# Interface mutations in a minibinder against a pyridoxamine 5'-phosphate oxidase family protein

The starting design was a 66-residue helical minibinder that laid two helices against its target, a pyridoxamine 5'-phosphate oxidase family protein from Bdellovibrionales. All structures and outcomes described here were computed rather than measured, and real binding may differ.

Target sequence: MKFDHGKIDFLEKTDVLETLERGSIGHLGCFLADEVYVVPITYVFENPYIYSHSKDGKKISMMRKNPQVCIEVEEIYDMFAWRSAIAWGRYEELHGDEAATAMRMLIKKITHQIANGKSSSLEMDFDALFEEAVIYRIHVSKLSGRFEGNLHALRP

Starting binder sequence: DDDDDEEEEFRRFARSEYEQLRSDLRRQKAQPGSRITDEEVRRRLRVFRSFLRSLIGSLADDLDDQ

Predicted starting complex, target first:
Amino acid sequence: MKFDHGKIDFLEKTDVLETLERGSIGHLGCFLADEVYVVPITYVFENPYIYSHSKDGKKISMMRKNPQVCIEVEEIYDMFAWRSAIAWGRYEELHGDEAATAMRMLIKKITHQIANGKSSSLEMDFDALFEEAVIYRIHVSKLSGRFEGNLHALRP
Amino acid sequence: DDDDDEEEEFRRFARSEYEQLRSDLRRQKAQPGSRITDEEVRRRLRVFRSFLRSLIGSLADDLDDQ
């Protein structure tokens, strides 16, 4: 006996924004000289900006040369029940007061995540890094989203 | 001088966030039926401090003795 219970469809804009607002980890895609590079980042969304921090390295050097990026954020219950949001935008490196503001947002986000028990997988995270971070944002210009299953069942 | 004032203000902010987190975790621990232990509270506070190190380096060290 087989039933087709899944249908993949587009998220409404409000659901795309909600997915970005609720998430804390996304996959950043950047591109330079025919190379695609995708890595996870921790972020906070304040429409129209996605804020994050990073150690200086490959993704930062790529984005400094080509600031056109995207980030994917998802909520997965199982293979038949999920939603995914993609945000396209431009990398902007922050300094001074803008960086300080972004750092405060990131700290508040992690405080909230830890207080709500969203830290069980963080046992090996953030340890031993004492270098000054690159603080940046993505100025979002385009959004898209997809889902499968019941959106209400995916939300608390 | 202005840089010192801004750094001190940020340190106060980070301390306030730490104390708020600690207070929230203590309240959750005190709720009937809570599964949160003293060990879990300490672990979550370590995660917070570790995150601060990835962001602001040595300023996170001021929170270690809590």
């Amino acid at each position: 006996m087989k039933f087709d219970h899944g249908k993949i469809d587009f998220l409404e804009k409000t659901d795309v924004l909600e997915t970005l607002e609720r998430g804390s980890i996304g996959h950043l895609g950047c591109f330079l000289a025919d190379e695609v590079y995708v890595v996870p980042i921790t972020y906070v969304f304040e429409n129209p900006y996605i804020y994050s921090h990073s150690k200086d390295g490959k993704k930062i050097s790529m984005m400094r040369k080509n600031p056109q990026v995207c980030i994917e954020v998802e909520e997965i219950y199982d293979m038949f029940a999920w939603r995914s949001a993609i945000a396209w935008g431009r990398y902007e490196e922050l300094h001074g007061d803008e960086a300080a503001t972004a750092m405060r947002m990131l700290i508040k986000k992690i405080t909230h995540q830890i207080a709500n028990g969203k830290s069980s997988s963080l046992e090996m995270d953030f340890d031993a890094l004492f270098e000054e971070a690159v603080i940046y944002r993505i100025h979002v210009s385009k959004l898209s989203g997809r889902f499968e299953g019941n959106l209400h069942a995916l939300r608390p | 001088d202005d840089d010192d004032d801004e750094e001190e203000e940020f340190r106060r902010f980070a301390r306030s966030e730490y104390e708020q987190l600690r207070s929230d975790l203590r309240r959750q621990k005190a709720q009937p039926g809570s599964r949160i232990t003293d060990e879990e509270v300490r672990r979550r506070l370590r995660v917070f401090r570790s995150f601060l190190r990835s962001l602001i380096g040595s300023l996170a060290d001021d929170l270690d003795d809590q």

The site centered on a target helix presenting M103, I107, I110 and I114. Binder helix 1 lined it with F10, F13, E17 and L21, while helix 2 contributed V47, F48, F51, L52 and L55. Around this largely hydrophobic core, binder Q28 and R44 hydrogen-bonded to the target backbone, S54 bonded to H53 on a target strand, and E6 lay near the target's D97. Each step was compared with the baseline, the best design up to that point.

## The faces of helices 1 and 2

In step 1, F13->W + L55->Q + I56->V was predicted to destabilize the complex strongly. Binder F13 had rested on target R104, I107 and K108, and L55 on target H53, M103 and I107, while I56 only grazed M103. The variant had no reliable pose. Crowding by tryptophan and burial of a polar glutamine were both plausible causes.

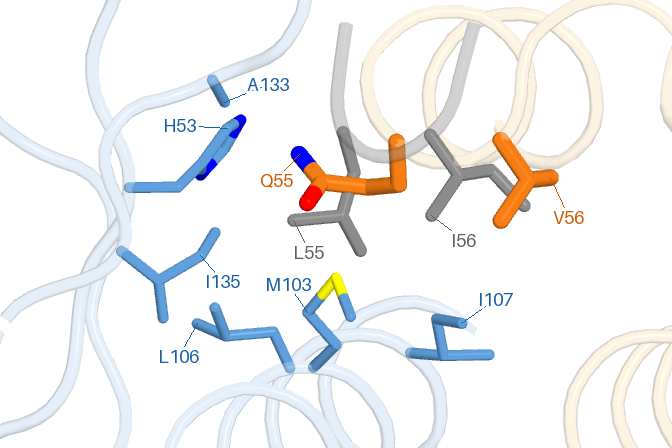
L55->Q + I56->V overlaid on the baseline pose near target H53, M103 and I107, with old side chains in gray, new ones in orange and target residues in blue. Dashes in these pictures mark polar contacts in a single prediction; the text goes by what most predictions agree on, which may be fewer bonds.

F13->V + L21->G greatly reduced predicted binding, and the binder could not be placed with confidence. L21 had covered target T111, I114 and A115, so removing its side chain along with the F13 ring probably stripped helix 1 of packing at two points. Glycine also tends to weaken helices.

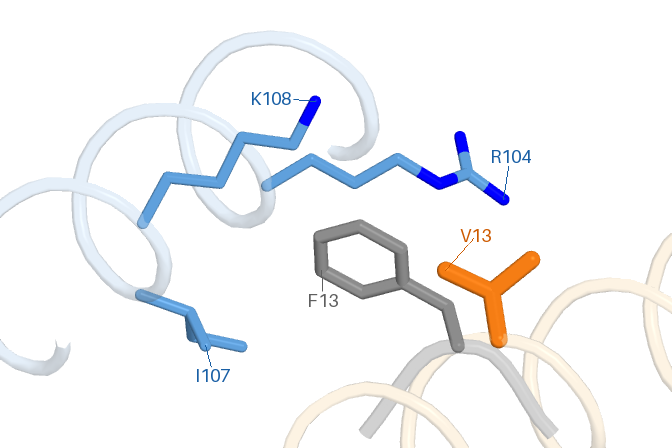
F13->V overlaid on the baseline pose beside target R104, I107 and K108.

With V47->L, predicted binding was essentially unchanged. The longer side chain on helix 2 kept its contact with target I114 and also reached L122, but the extra packing brought no evident benefit, and valine was retained.

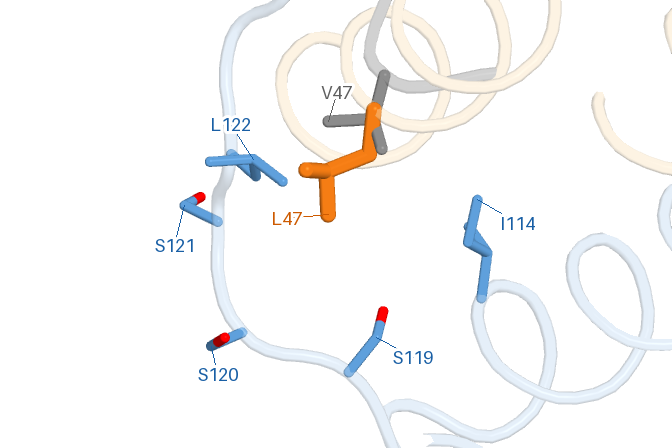
V47->L beside target I114, S119 and L122.

F10->D + D24->V was predicted to destabilize the complex. Binder F10 had lain against target M103, R104 and I107; aspartate kept M103 and formed a salt bridge with R104, but lost I107. Position 24 only brushed target A115 in either form, and binder F48 gained a contact with target T111. The new charge pair may not have repaid the lost hydrophobic surface.

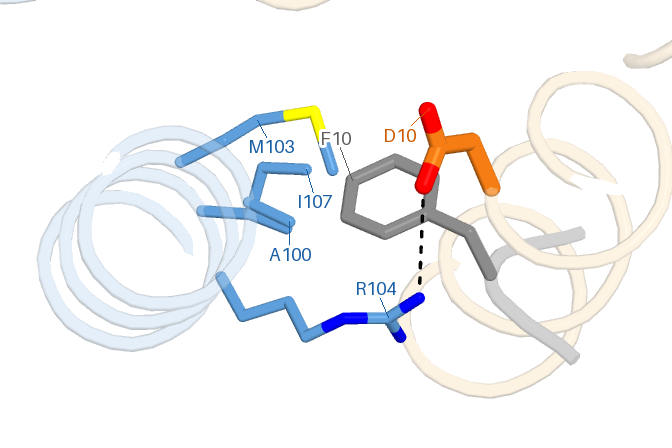
F10->D among target A100, M103, R104 and I107.

Predicted binding fell sharply with F13->I + L21->Q + F51->N. Binder F51 had nestled among target H53, L106, I107 and I110, a mostly nonpolar setting unlikely to suit asparagine. Two packing residues of helix 1 changed as well, and no dependable pose emerged, so the loss could not be assigned to one mutation.

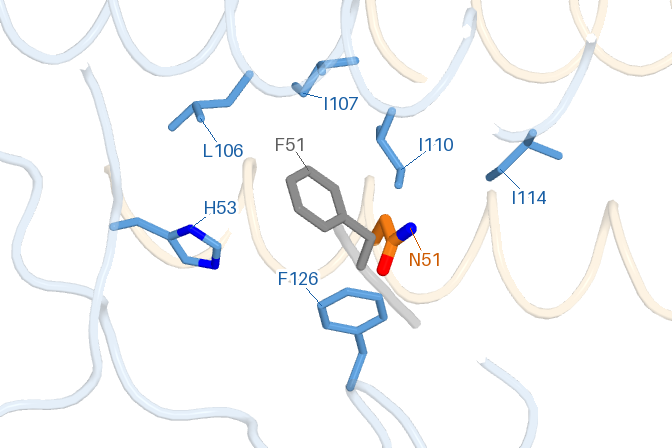
F51->N overlaid on the baseline pose among target H53, L106, I107 and I110.

E9->D + F13->Y reduced predicted binding. Binder position 9 remained at the fringe of target R104. The tyrosine kept target R104 and I107 and hydrogen-bonded to the R104 backbone, but lost K108, while binder F48 lost target I110. Accommodating the hydroxyl may have shifted the packing, although the mutations were not tested separately.

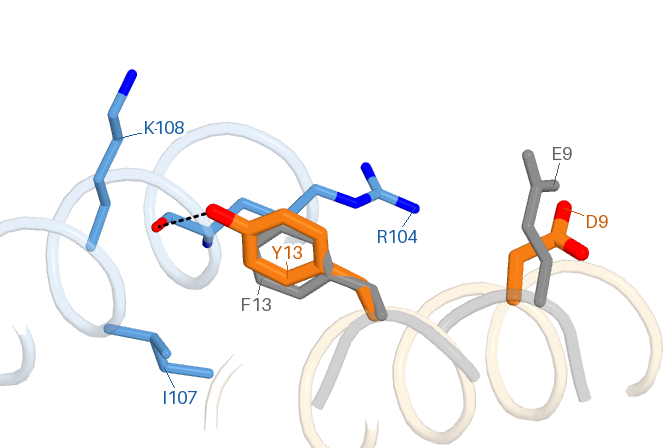
E9->D + F13->Y beside target R104, I107 and K108.

## The polar rim and neighboring core

In step 7, E17->H + R44->Q + R53->L greatly reduced predicted binding. In the baseline, binder E17 hydrogen-bonded to target T111, R44 bonded to the backbone of target I114, and R53 leaned on target F130. Disruption of those polar anchors was a possible cause, but the variant's placement was too uncertain to confirm it.

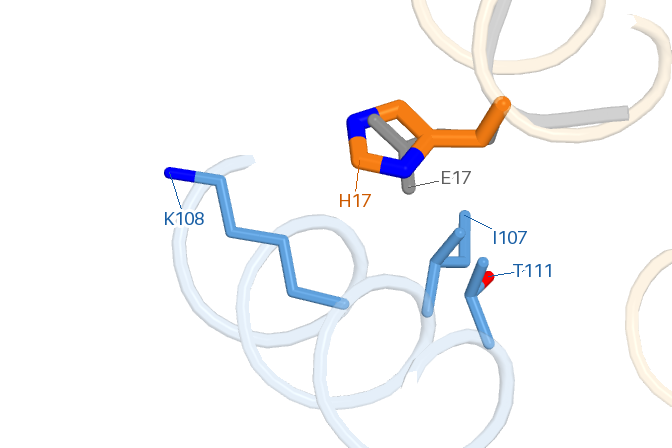
E17->H near target I107, K108 and T111.

The single mutation L52->N was predicted to destabilize the complex severely. This helix 2 leucine had packed only against target I107, yet replacing it left no well-defined binding mode. Asparagine is costly to bury beside a nonpolar side chain and is a poor helix former, so both the interface and the binder's fold may have suffered.

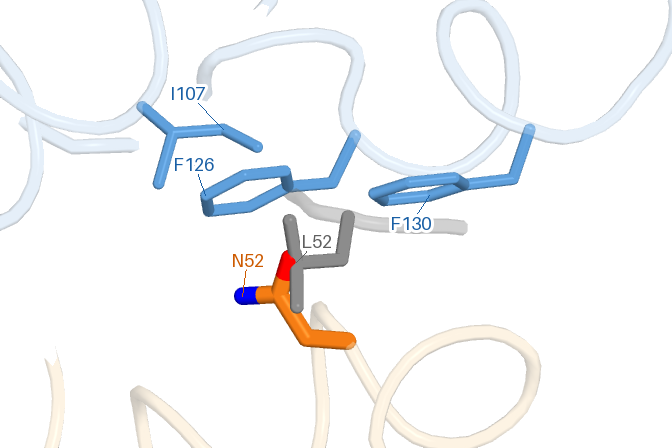
L52->N with target I107, F126 and F130.

E17->G + L25->Q + S54->Y produced a large drop in predicted binding. Binder E17 had contacted target I107 and T111, L25 had skimmed target I114 and A115, and S54 had bonded to target H53 while touching F126. Without a trustworthy pose, a helix loosened by glycine or a tyrosine too large for the serine's space remained conjectures.

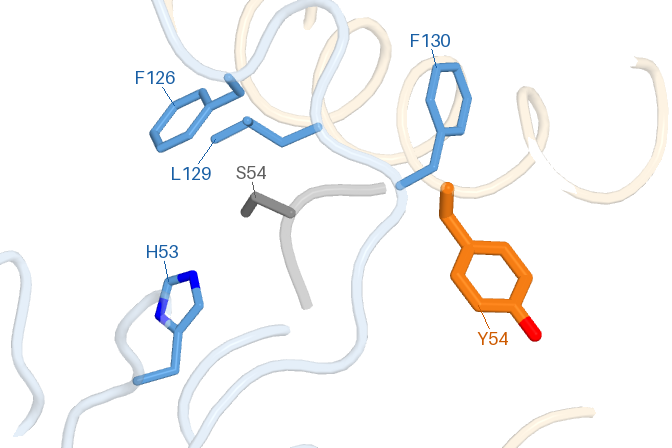
S54->Y overlaid on the baseline pose near target H53, F126 and F130.

For F10->Y + R53->K + I56->T, predicted binding was much reduced. The mutations added hydroxyls at binder positions 10 and 56, both near target M103, and replaced the arginine resting on target F130. Extra polarity beside the core may have been unfavorable, but no credible pose was available to show this.

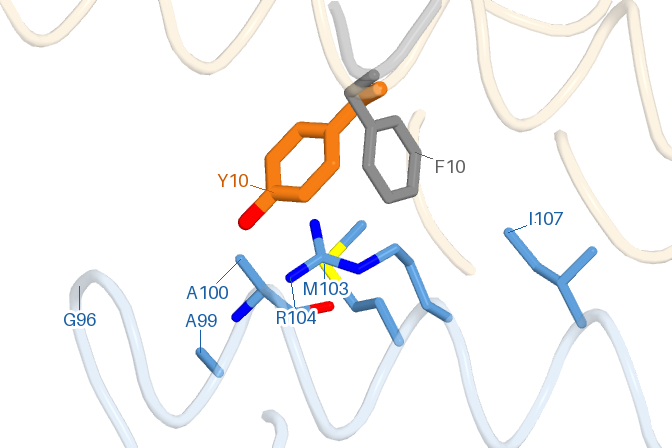
F10->Y near target A100, M103, R104 and I107.

F10->Y + E17->Q + S54->R was predicted to destabilize the complex strongly, and left the binder's position unresolved. Arginine would need much more room than serine beside target H53 and F126. The changes at binder positions 10 and 17, both of which had touched target I107, could equally have contributed.

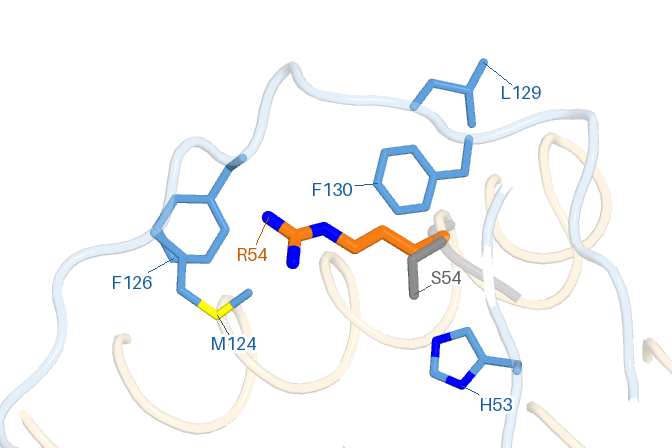
S54->R near target H53, F126 and F130.

## The middle of helix 2 and the start of helix 1

In step 12, F48->L improved predicted binding and became the new baseline. Phenylalanine had contacted target I107, I110 and I114, whereas leucine sat against T111 and I114. Binder R44 gained a hydrogen bond to the backbone of target A115 and S54 reached target F130, although E17 lost its bond to target T111. A smaller, nonaromatic side chain may have let helix 2 settle more comfortably.

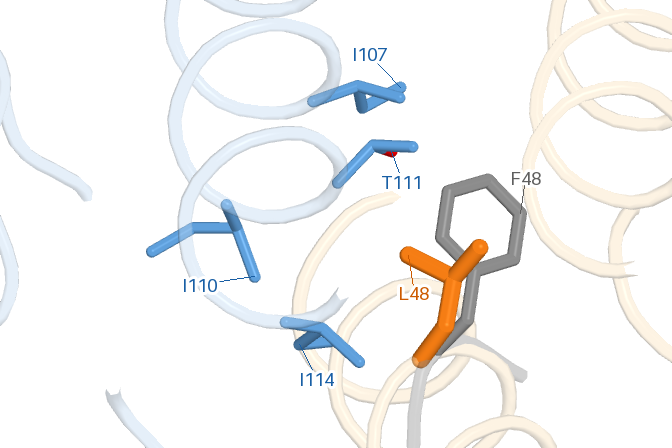
F48->L among target I107, I110, T111 and I114.

E6->R + F10->V + S58->P was predicted to stabilize the complex, and all three mutations were carried forward. At binder position 6, a like-charge approach to target D97 became a salt bridge, with packing against G96 and D97. V10 touched target A100 and M103, where phenylalanine had touched M103 and R104. Position 58, in helix 3, made no consistent target contact before or after, and binder Q28 lost its bond to target A115. Charge complementarity offered a plausible explanation, though no mutation was isolated.

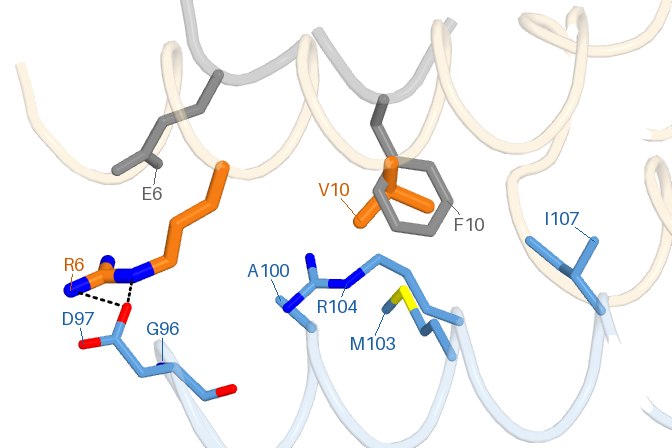
E6->R + F10->V near target G96, D97, A100 and M103.

Predicted binding dropped steeply with F13->H + R43->M + L48->N. Binder R43 had hydrogen-bonded to target S119, which methionine could not do in the same way, and the other mutations made two core positions more polar. No reliable pose resulted, possibly because target I107 and I114 lost hydrophobic partners.

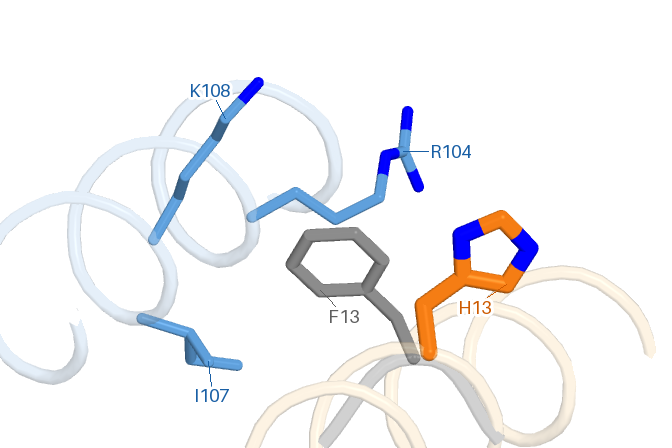
F13->H overlaid on the baseline pose beside target R104, I107 and K108.

R6->E + E17->A + L48->F was predicted to destabilize the complex. Binder E6 bonded to the backbone of target D97 but brought like charges together again, and A17 scarcely reached target I107. F48 contacted target I110 and Q28 recovered its backbone bond, while F13 lost target K108 and R44 lost its bond to target A115. The result agreed with steps 12 and 13, though shortening E17 may also have mattered.

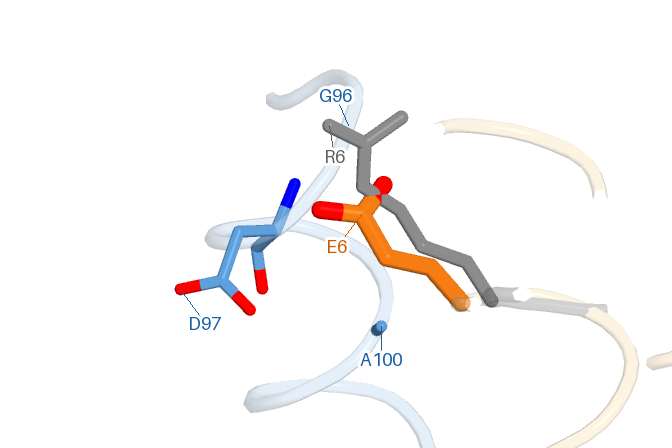
R6->E beside target G96, D97 and A100.

With E7->K + L48->M, predicted binding was improved, and the pair entered the baseline. Binder E7 had lacked a stable partner, whereas lysine formed a salt bridge with E132 in a target loop. Methionine kept target T111 and I114 and added I110, and binder Q28 regained its hydrogen bond to the backbone of target A115.

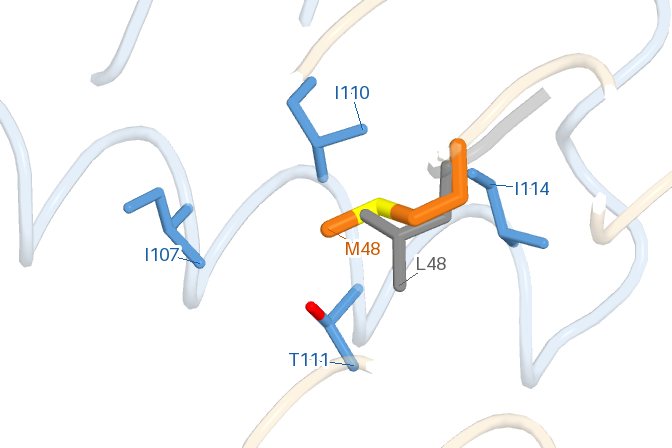
L48->M among target I107, I110, T111 and I114.

M48->L reduced predicted binding, so methionine was kept. Leucine gave up the contact with target I110, and the bond from binder Q28 to target A115 disappeared. Because K7 remained, this step isolated a benefit of methionine, whose flexible chain probably reached I110 without the rigid bulk of a ring.

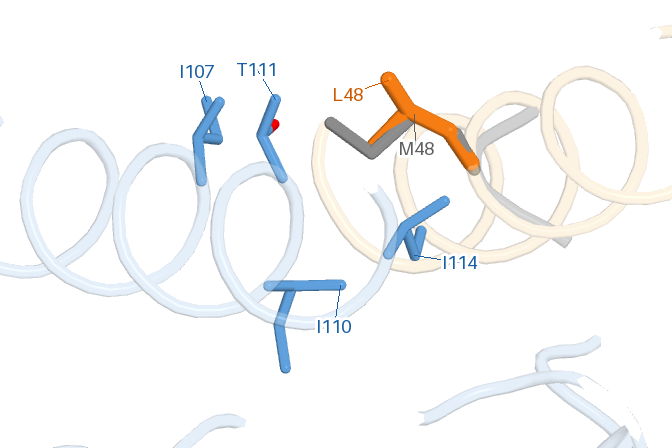
M48->L among target I107, I110, T111 and I114.

## The complete interface

The best design came from step 16 and differed from the start by E6->R + E7->K + F10->V + F48->M + S58->P. Its predicted binding was greatly improved over the starting design, and its interface was modelled with confidence.

Final binder sequence: DDDDDRKEEVRRFARSEYEQLRSDLRRQKAQPGSRITDEEVRRRLRVMRSFLRSLIGPLADDLDDQ

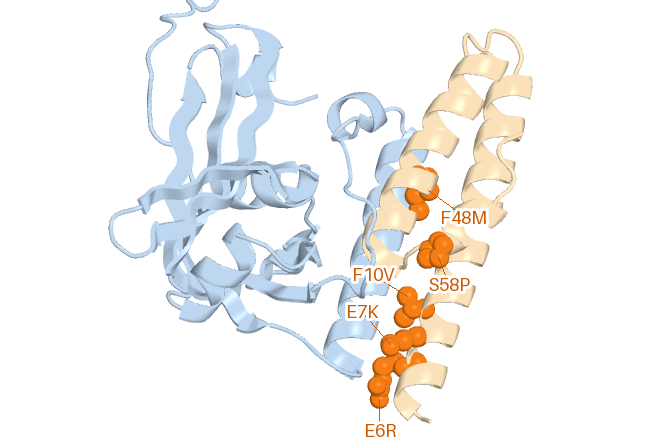
The final complex, with the target in pale blue, the binder in pale orange and the side chains that differ from the start as orange spheres.

The predictions favored hydrophobic coverage of the target helix from M103 to I114, supplied by binder F13, L21, M48, F51, L52 and L55. Single mutations gave the clearest guidance: position 52 strongly preferred leucine to asparagine, position 47 accepted valine or leucine, and position 48 preferred leucine to phenylalanine and methionine to leucine. Position 10 accommodated a small nonpolar valine.

At the rim, the favored design placed positive side chains at binder positions 6 and 7, opposite target D97 and E132, although their individual contributions were not separated. It also made hydrogen bonds through binder Q28, R43, R44 and S54, with R43 pairing with target E123. Largely on the evidence of combined mutations, the predictions disfavored polar residues in the core, replacement of F13 or E17, glycine in helix 1, bulky residues at position 54 and an acidic side chain facing target D97.